# Nanobody side chains at a helix and loop site on a PBDC1 homolog

A protein surface that mixes apolar and charged groups poses a chemical problem: a binder must cover the former without stranding the latter away from water or a partner. Here a 117-residue nanobody (VHH) is varied against such a site on the PBDC1 homolog from Ustilaginomycotina, whose sequence below may represent a single domain. All structures are models, and whether a change strengthens, weakens or maintains binding is decided by computation, not measurement.

Target: MSTGTFDANKAQNLPEIEKQMAVRCVEHAQTYWNLLEKIKPSTLRLTKLDDEMYEDFQASFPEFAESTDPKSVLKINEEAMKSPDGKEKWRVFINKYENKVADFNFGTLIRTDSSDEYTQFNTTFVTRLQFYVYEIARCRRGLNDWVYEKAQKEAAKEKAKKAAAGSK

Starting nanobody: QVQLAESGGGLVQPGGSLRLSCSASGGGRLIIFMGWYRQAPGKQRELVASISLVSPESTNYADSVKGRFTISRDNVEKRVYLEMNNLKPEDTAVYYCNAEDTDGEYWGQGTQVTVSS

The two are predicted to dock like this:
Amino acid sequence: MSTGTFDANKAQNLPEIEKQMAVRCVEHAQTYWNLLEKIKPSTLRLTKLDDEMYEDFQASFPEFAESTDPKSVLKINEEAMKSPDGKEKWRVFINKYENKVADFNFGTLIRTDSSDEYTQFNTTFVTRLQFYVYEIARCRRGLNDWVYEKAQKEAAKEKAKKAAAGSK
Amino acid sequence: QVQLAESGGGLVQPGGSLRLSCSASGGGRLIIFMGWYRQAPGKQRELVASISLVSPESTNYADSVKGRFTISRDNVEKRVYLEMNNLKPEDTAVYYCNAEDTDGEYWGQGTQVTVSS
Repeated sequence: MSTGTFDANKAQNLPEIEKQMAVRCVEHAQTYWNLLEKIKPSTLRLTKLDDEMYEDFQASFPEFAESTDPKSVLKINEEAMKSPDGKEKWRVFINKYENKVADFNFGTLIRTDSSDEYTQFNTTFVTRLQFYVYEIARCRRGLNDWVYEKAQKEAAKEKAKKAAAGSK
Repeated sequence: QVQLAESGGGLVQPGGSLRLSCSASGGGRLIIFMGWYRQAPGKQRELVASISLVSPESTNYADSVKGRFTISRDNVEKRVYLEMNNLKPEDTAVYYCNAEDTDGEYWGQGTQVTVSS
């Protein structure tokens, strides 16, 4: 018997729709993480508008400008971002790209702290546009290069381990 | 491969409060939902509350606990909590933490909650 107060039939469509969205967000995060592992992130271009978006981001949010603080984008301040003032400022910024960036306002996952990996407690749900400007900045400022470097070290260790095992 | 650890159960009088905690470790994939199920002796396991780890404002509650229980996550402490208020004898059960990734579900060992005078 299905137990509790949830009627499995009544709730099927709502939880399934949320589950499908969550799966797509996780798949996007995994795809992006794989990209960071395979291509040196400081060389990445994420959109055809990266130059425009990066300059606009820094002008619109001077606290995130490289000249103000190159590490300002290292860790997202969720409280500030999701505050009433933060939401309004971001809404104005994001809407500039409504006809320029596909899926500009769709939800996705970003690492909260770029010095750590995608984990269930190091993710923030943001718009695709917010993801792009933070990650473009993180990549250009070298804050993601450690991901690539770690992947290269792990690949080298595995190759050495297989070579050592095969020598006998 | 995901390992879940529950804590916070115990004995409490009717009308009392308890806070359950669950942490998740291990695994190579992001967890998309975490939640709490409970099982009383001789009864089937039932959902109590769940929360999306993708969109944390997305929560579900059993009708029997709405308004009394709150599920939340804390990224600083890296835990999911179930705040249980106004506890009733029918809330007596073993409470299990549950996590779900894209491939399947994972379960903790359970923590006993007993509401009794």

Residues are numbered sequentially along each chain, not by an antibody scheme. Each design makes one change to the incumbent, the best nanobody so far, and is compared with it.

## CDR2 and CDR3 at the target helix

Design 1 makes the change S55I in CDR2. The serine has no assignable contacts, because the starting nanobody cannot be placed reliably on the target. Predicted affinity rises, and this design becomes the incumbent. I55 lies against the target's helical residues E18, M21 and A22, suggesting that a sizeable apolar side chain gives the loop a foothold.

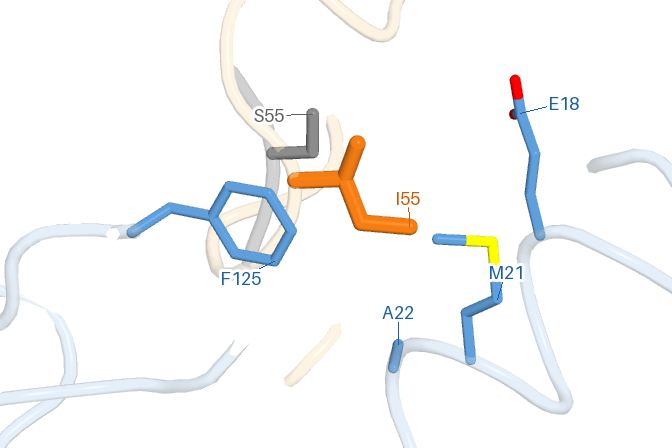
S55I beside target E18, M21, A22 and F125, with the old side chain gray, the new one orange and target residues blue. These views use one predicted model apiece and draw its polar contacts as dashes; the discussion ignores those that don't recur across predictions.

Design 2, I55V, shortens the side chain that covers target E18, M21 and A22. Predicted binding is weaker, so isoleucine stays. Valine only grazes E18, while the nanobody's R73 loses a hydrogen bond to the target Q120 backbone and its T102 leaves target V23. Apolar character alone seems insufficient without isoleucine's reach.

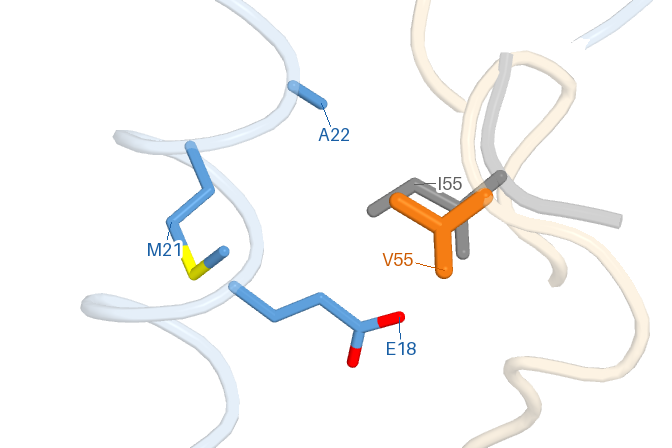
I55V with target E18, M21 and A22.

Design 3 introduces T102P in CDR3, where threonine rests on target V23 and V26. The predicted effect is positive, and proline is carried forward. It meets the same valines, and the nanobody's I32 now reaches V26 too. Proline may help by stiffening the loop and presenting an apolar ring in place of a hydroxyl.

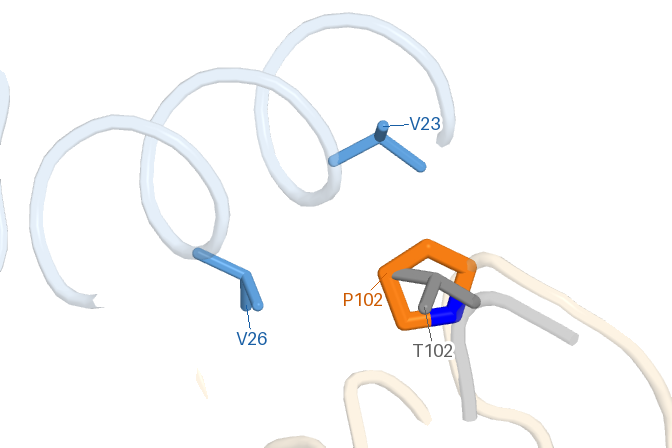
T102P with target V23 and V26.

## CDR1 and the CDR2 tip

Design 4 applies G28V to a CDR1 glycine that only brushes target Q30. Predicted affinity is essentially unchanged, and the incumbent stands. Valine makes the same marginal contact, so its extra carbons apparently find little to cover.

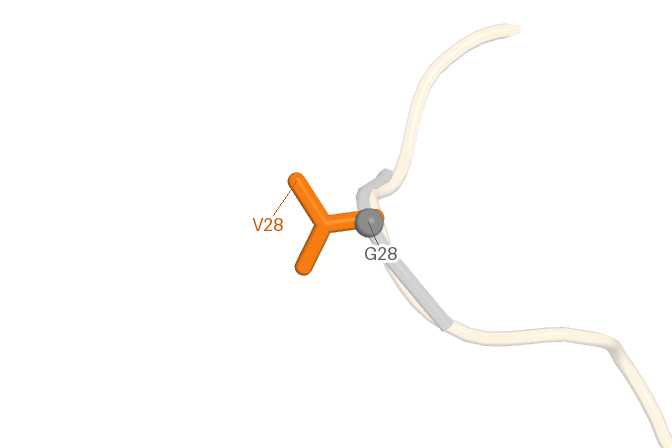
G28V, with no target residue near enough to be drawn.

Design 5, P56V, replaces the CDR2 proline that sits against F125 on a target strand. Predicted affinity falls sharply, and the change is discarded. The model no longer settles on a reliable arrangement of the complex. Since valine is also apolar, proline's ring shape or its restraint on the backbone may be what matters.

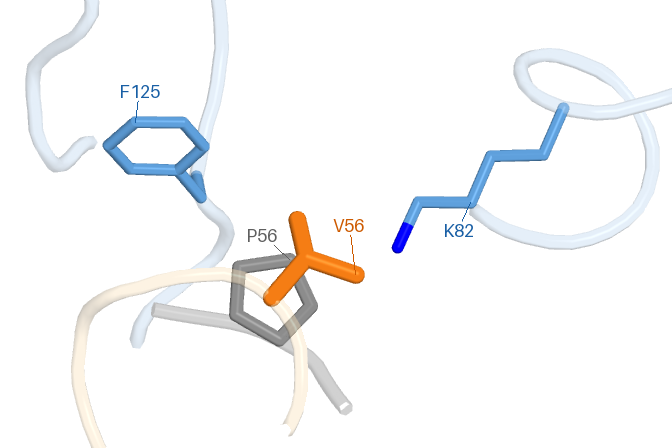
P56V with target K82 and F125.

In design 6, I31H alters a CDR1 residue that leans on Q120 in a target loop. The result is a poorer predicted binder and is set aside. Histidine scarcely meets Q120, although the nanobody's I32 gains contact with target V23. The flat, more polar ring probably fits the glutamine less well than isoleucine does.

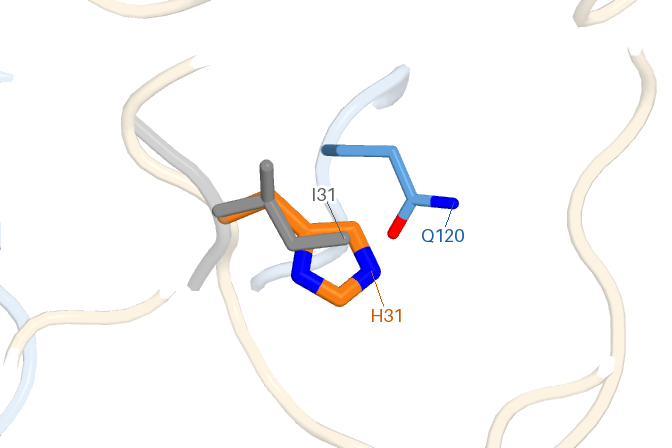
I31H with target Q120.

Design 7 makes V54S in CDR2, where valine contacts target A22, C25 and L109. The change is predicted to be highly damaging, so valine remains. Serine merely skims target V26, L109 and Q120, and the nanobody's I32 loses V26, although its I55 gains A22. A small hydroxyl side chain likely leaves this apolar patch between helix and strand poorly filled.

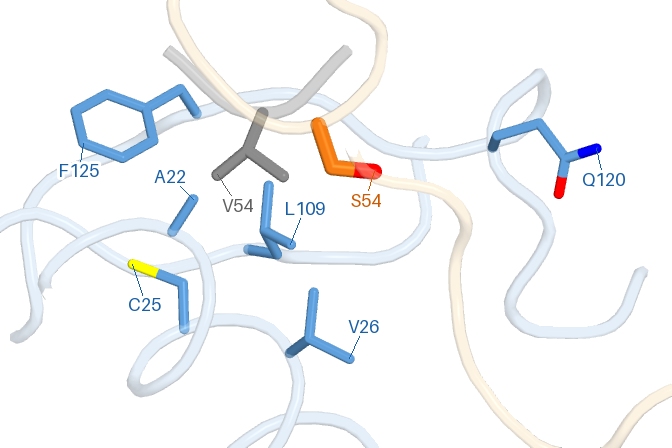
V54S with target A22, C25, V26, L109, Q120 and F125.

Design 8, I55S, restores the original serine in the presence of nanobody P102; in this incumbent's model, I55 rests on target E18. Predicted binding weakens, and isoleucine is retained. Serine makes only glancing contact with target M21 and F125, and the neighboring nanobody P56 comes off F125. As with valine, the shorter side chain appears unable to seat the loop as well.

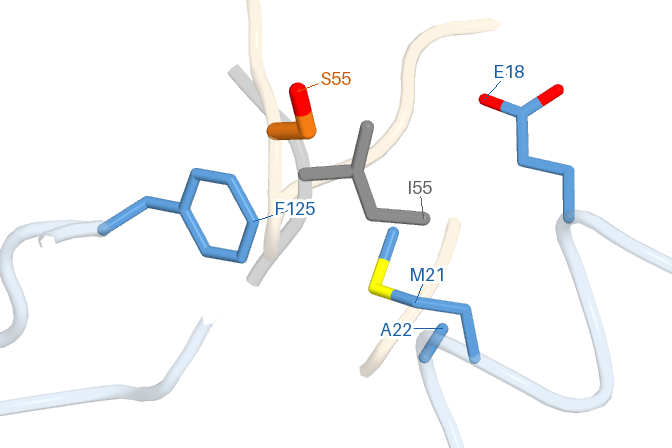
I55S with target E18, M21, A22 and F125.

Design 9 makes I32A in CDR1, trimming a side chain that contacts target K19, A22 and V26. The change is predicted to be advantageous and enters the incumbent. Alanine sits on target A22 and V23, and the nanobody shifts on the target. Its L30 gains target Q120 and T123, and its I31 trades side-chain packing on Q120 for a backbone hydrogen bond. Nanobody V54 loses target C25, and I55 loses E18. Removing bulk plausibly lets CDR1 settle into a better overall fit.

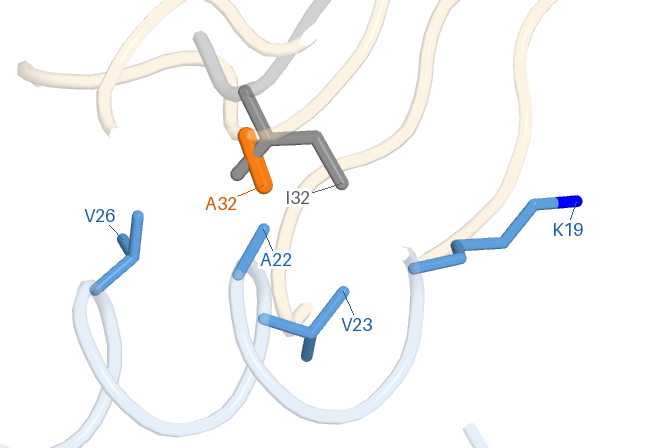
I32A with target K19, A22, V23 and V26.

## CDR2 and CDR3 along the helix and the Q120 loop

Design 10 tests L53M in CDR2. The leucine lies against target Q120 and hydrogen-bonds to it through its own backbone. The change is predicted to be tolerated but brings no clear gain, so leucine stays. Methionine keeps the hydrogen bond while losing the packing, which suggests that the backbone interaction is the more important part.

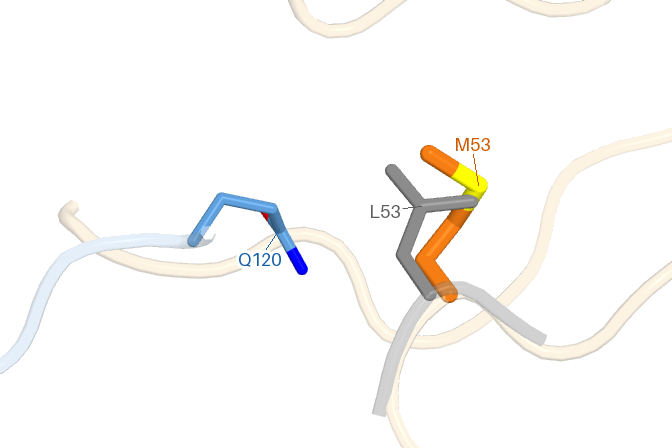
L53M with target Q120.

Design 11, P56S, returns to the nanobody proline facing target F125. Predicted affinity falls, and proline is kept. Serine finds no lasting partner, and the nanobody's F33 loses target E18 and A22. Both substitutes tried here, one polar and one apolar, lack the ring, consistent with proline shaping the loop as well as touching the phenylalanine.

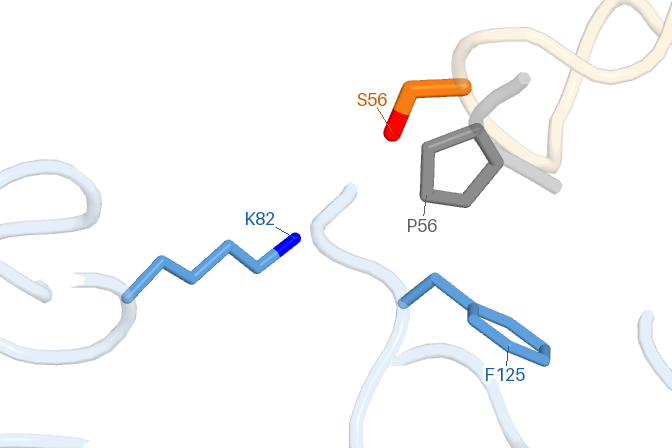
P56S with target K82 and F125.

Design 12 places S52R at a CDR2 position in faint contact with target A22. Predicted binding is much weaker, and the incumbent is unchanged. Arginine does press on A22, and nanobody P102 gains target Q30. However, nanobody L53 loses both its hydrogen bond and its packing with target Q120, and nanobody S58 loses a hydrogen bond to target E18. The long, charged side chain probably crowds the interface and displaces CDR2.

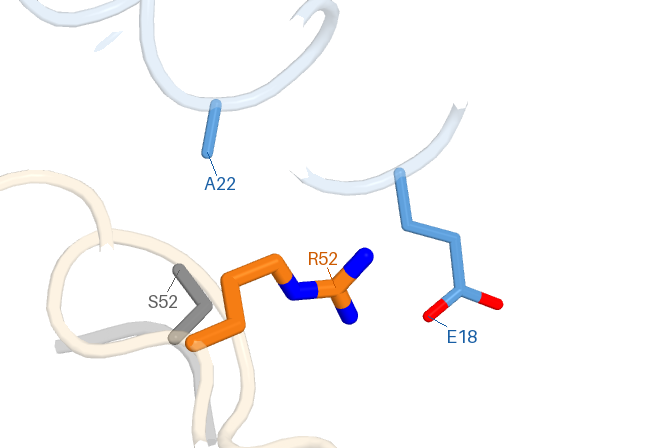
S52R with target E18 and A22.

Design 13, L53I, substitutes an isomer for the leucine that contacts and hydrogen-bonds to target Q120. The predicted effect is strongly negative, so leucine remains. No dependable binding geometry emerges, leaving no contacts to inspect. Unlike leucine and methionine, isoleucine branches next to the backbone, which may disfavor the conformation needed for the hydrogen bond.

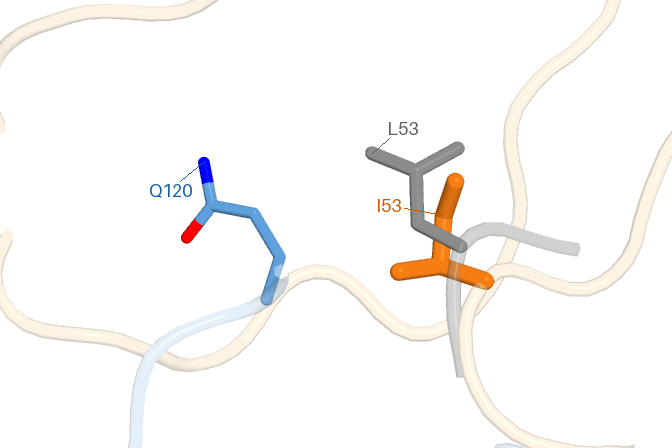
L53I with target Q120.

Design 14 makes D101L in CDR3, where aspartate has no persistent contact with the target. Predicted binding holds about level, and the change is not adopted. Leucine only just reaches target V23, so this position seems too peripheral to benefit from an apolar group.

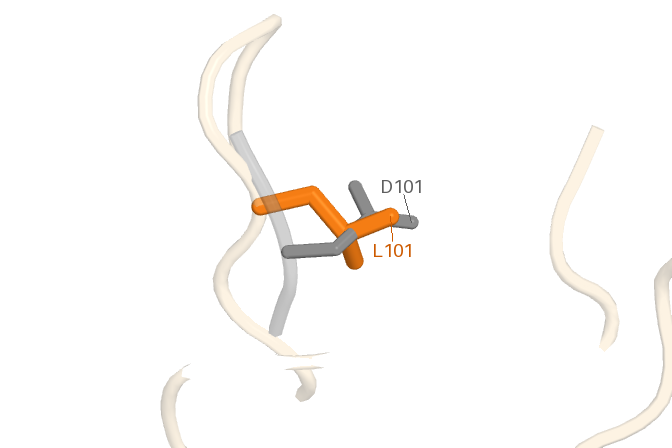
D101L, with no target residue close enough to show.

## CDR1 along the helix and the neighboring loop

Design 15 introduces R29L in CDR1, where arginine lies against the target's aromatic W33 and Y118. It is a poorer predicted binder, and arginine stays. Leucine retains both aromatic partners and adds target A29 and Q30, so the contacts alone do not explain the decline. Losing a positive charge near the target's acidic E37 and E117 is one possible cause.

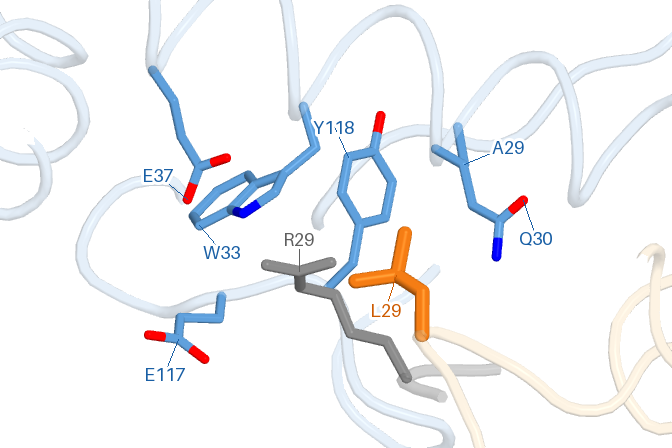
R29L with target A29, Q30, W33, E37, E117 and Y118.

Design 16, F33I, replaces a CDR1 phenylalanine that spans target E18, K19 and A22. Predicted affinity rises, making this the new incumbent. Isoleucine keeps only K19, so added contact at this position is not the explanation. As at nanobody position 32, a smaller side chain may let the surrounding residues fit better.

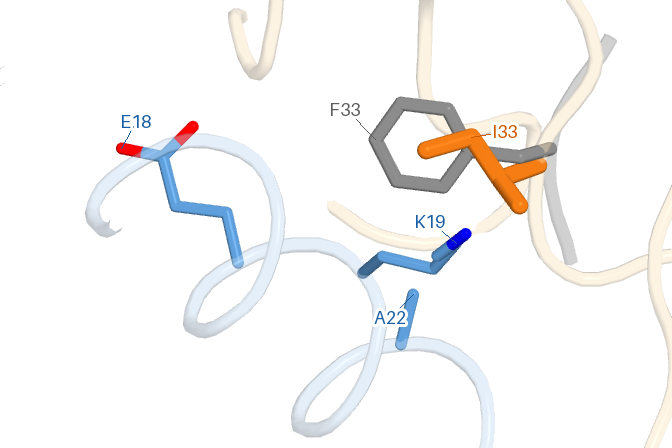
F33I with target E18, K19 and A22.

Design 17 makes R29G. In the current incumbent, this nanobody arginine contacts target W33 and Y118 and also forms a salt bridge with target E117. The change is predicted to be damaging and is dropped. Glycine has just a slight contact with target Q120, and the loss of both aromatic packing and charge pairing likely accounts for the result.

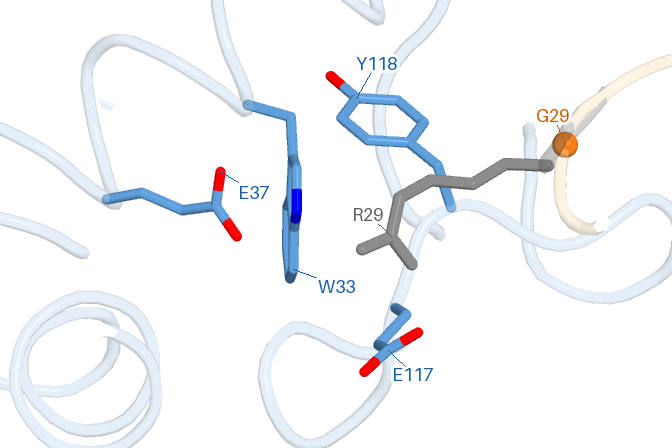
R29G with target W33, E37, E117 and Y118.

Design 18, R29H, puts an imidazole in place of the same arginine, the partner of target W33, Y118 and E117. The predicted effect is negative, and the incumbent holds. Histidine, like glycine, only brushes target Q120. None of the substitutes combines arginine's length with a dependable positive charge, which may be why each falls short.

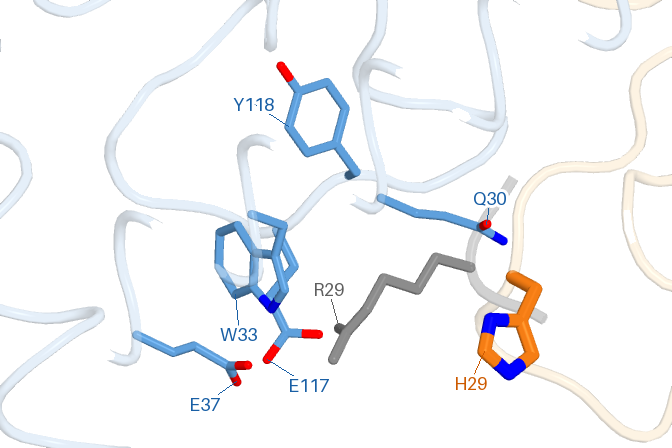
R29H with target Q30, W33, E37, E117 and Y118.

## The assembled interface

The best nanobody overall is design 16, carrying I32A, F33I, S55I and T102P. It is a far better predicted binder than the start, and its interface is modelled with confidence.

Final nanobody: QVQLAESGGGLVQPGGSLRLSCSASGGGRLIAIMGWYRQAPGKQRELVASISLVIPESTNYADSVKGRFTISRDNVEKRVYLEMNNLKPEDTAVYYCNAEDPDGEYWGQGTQVTVSS

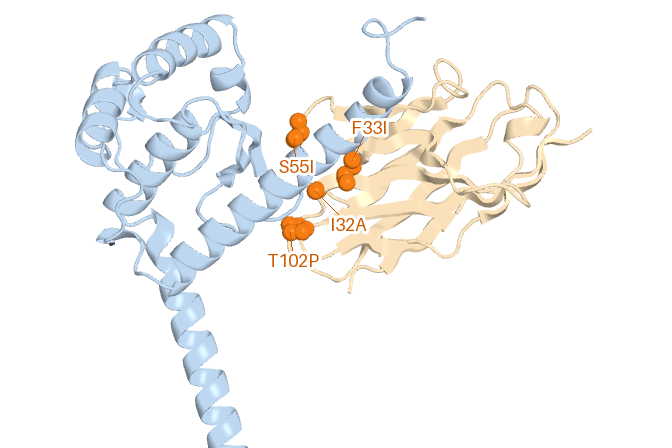
The whole final complex, with the target pale blue, the nanobody pale orange and side chains that differ from the start as orange spheres.

The predictions favor apolar side chains of well-matched size along the target helix. In CDR2, V54 covers target A22, V26 and L109, I55 covers target M21, A22 and F125, and P56 meets target F125. Nanobody A32 and P102 share target V23 and V26, while nanobody I33 meets target K19. Alanine at 32 and isoleucine at 33 are preferred to the bulkier originals.

At the target loop, the models favor backbone hydrogen bonds from nanobody I31 and L53 to Q120, and an arginine at nanobody position 29 that joins target W33, Y118 and E117. Other final contacts, untested by any change, include nanobody L30 against the same loop, N75, V76 and K78 against target Q120 or F121, the N60 hydrogen bond to target E18, and the E100 salt bridge with target K19.

On the nanobody, the predictions argue against a large charged residue at 52, branching next to the backbone at 53, a small polar residue at 54, shortening 55, histidine at 31, and giving up P56 or R29. Apolar additions at the peripheral positions 28 and 101 bring no clear predicted benefit.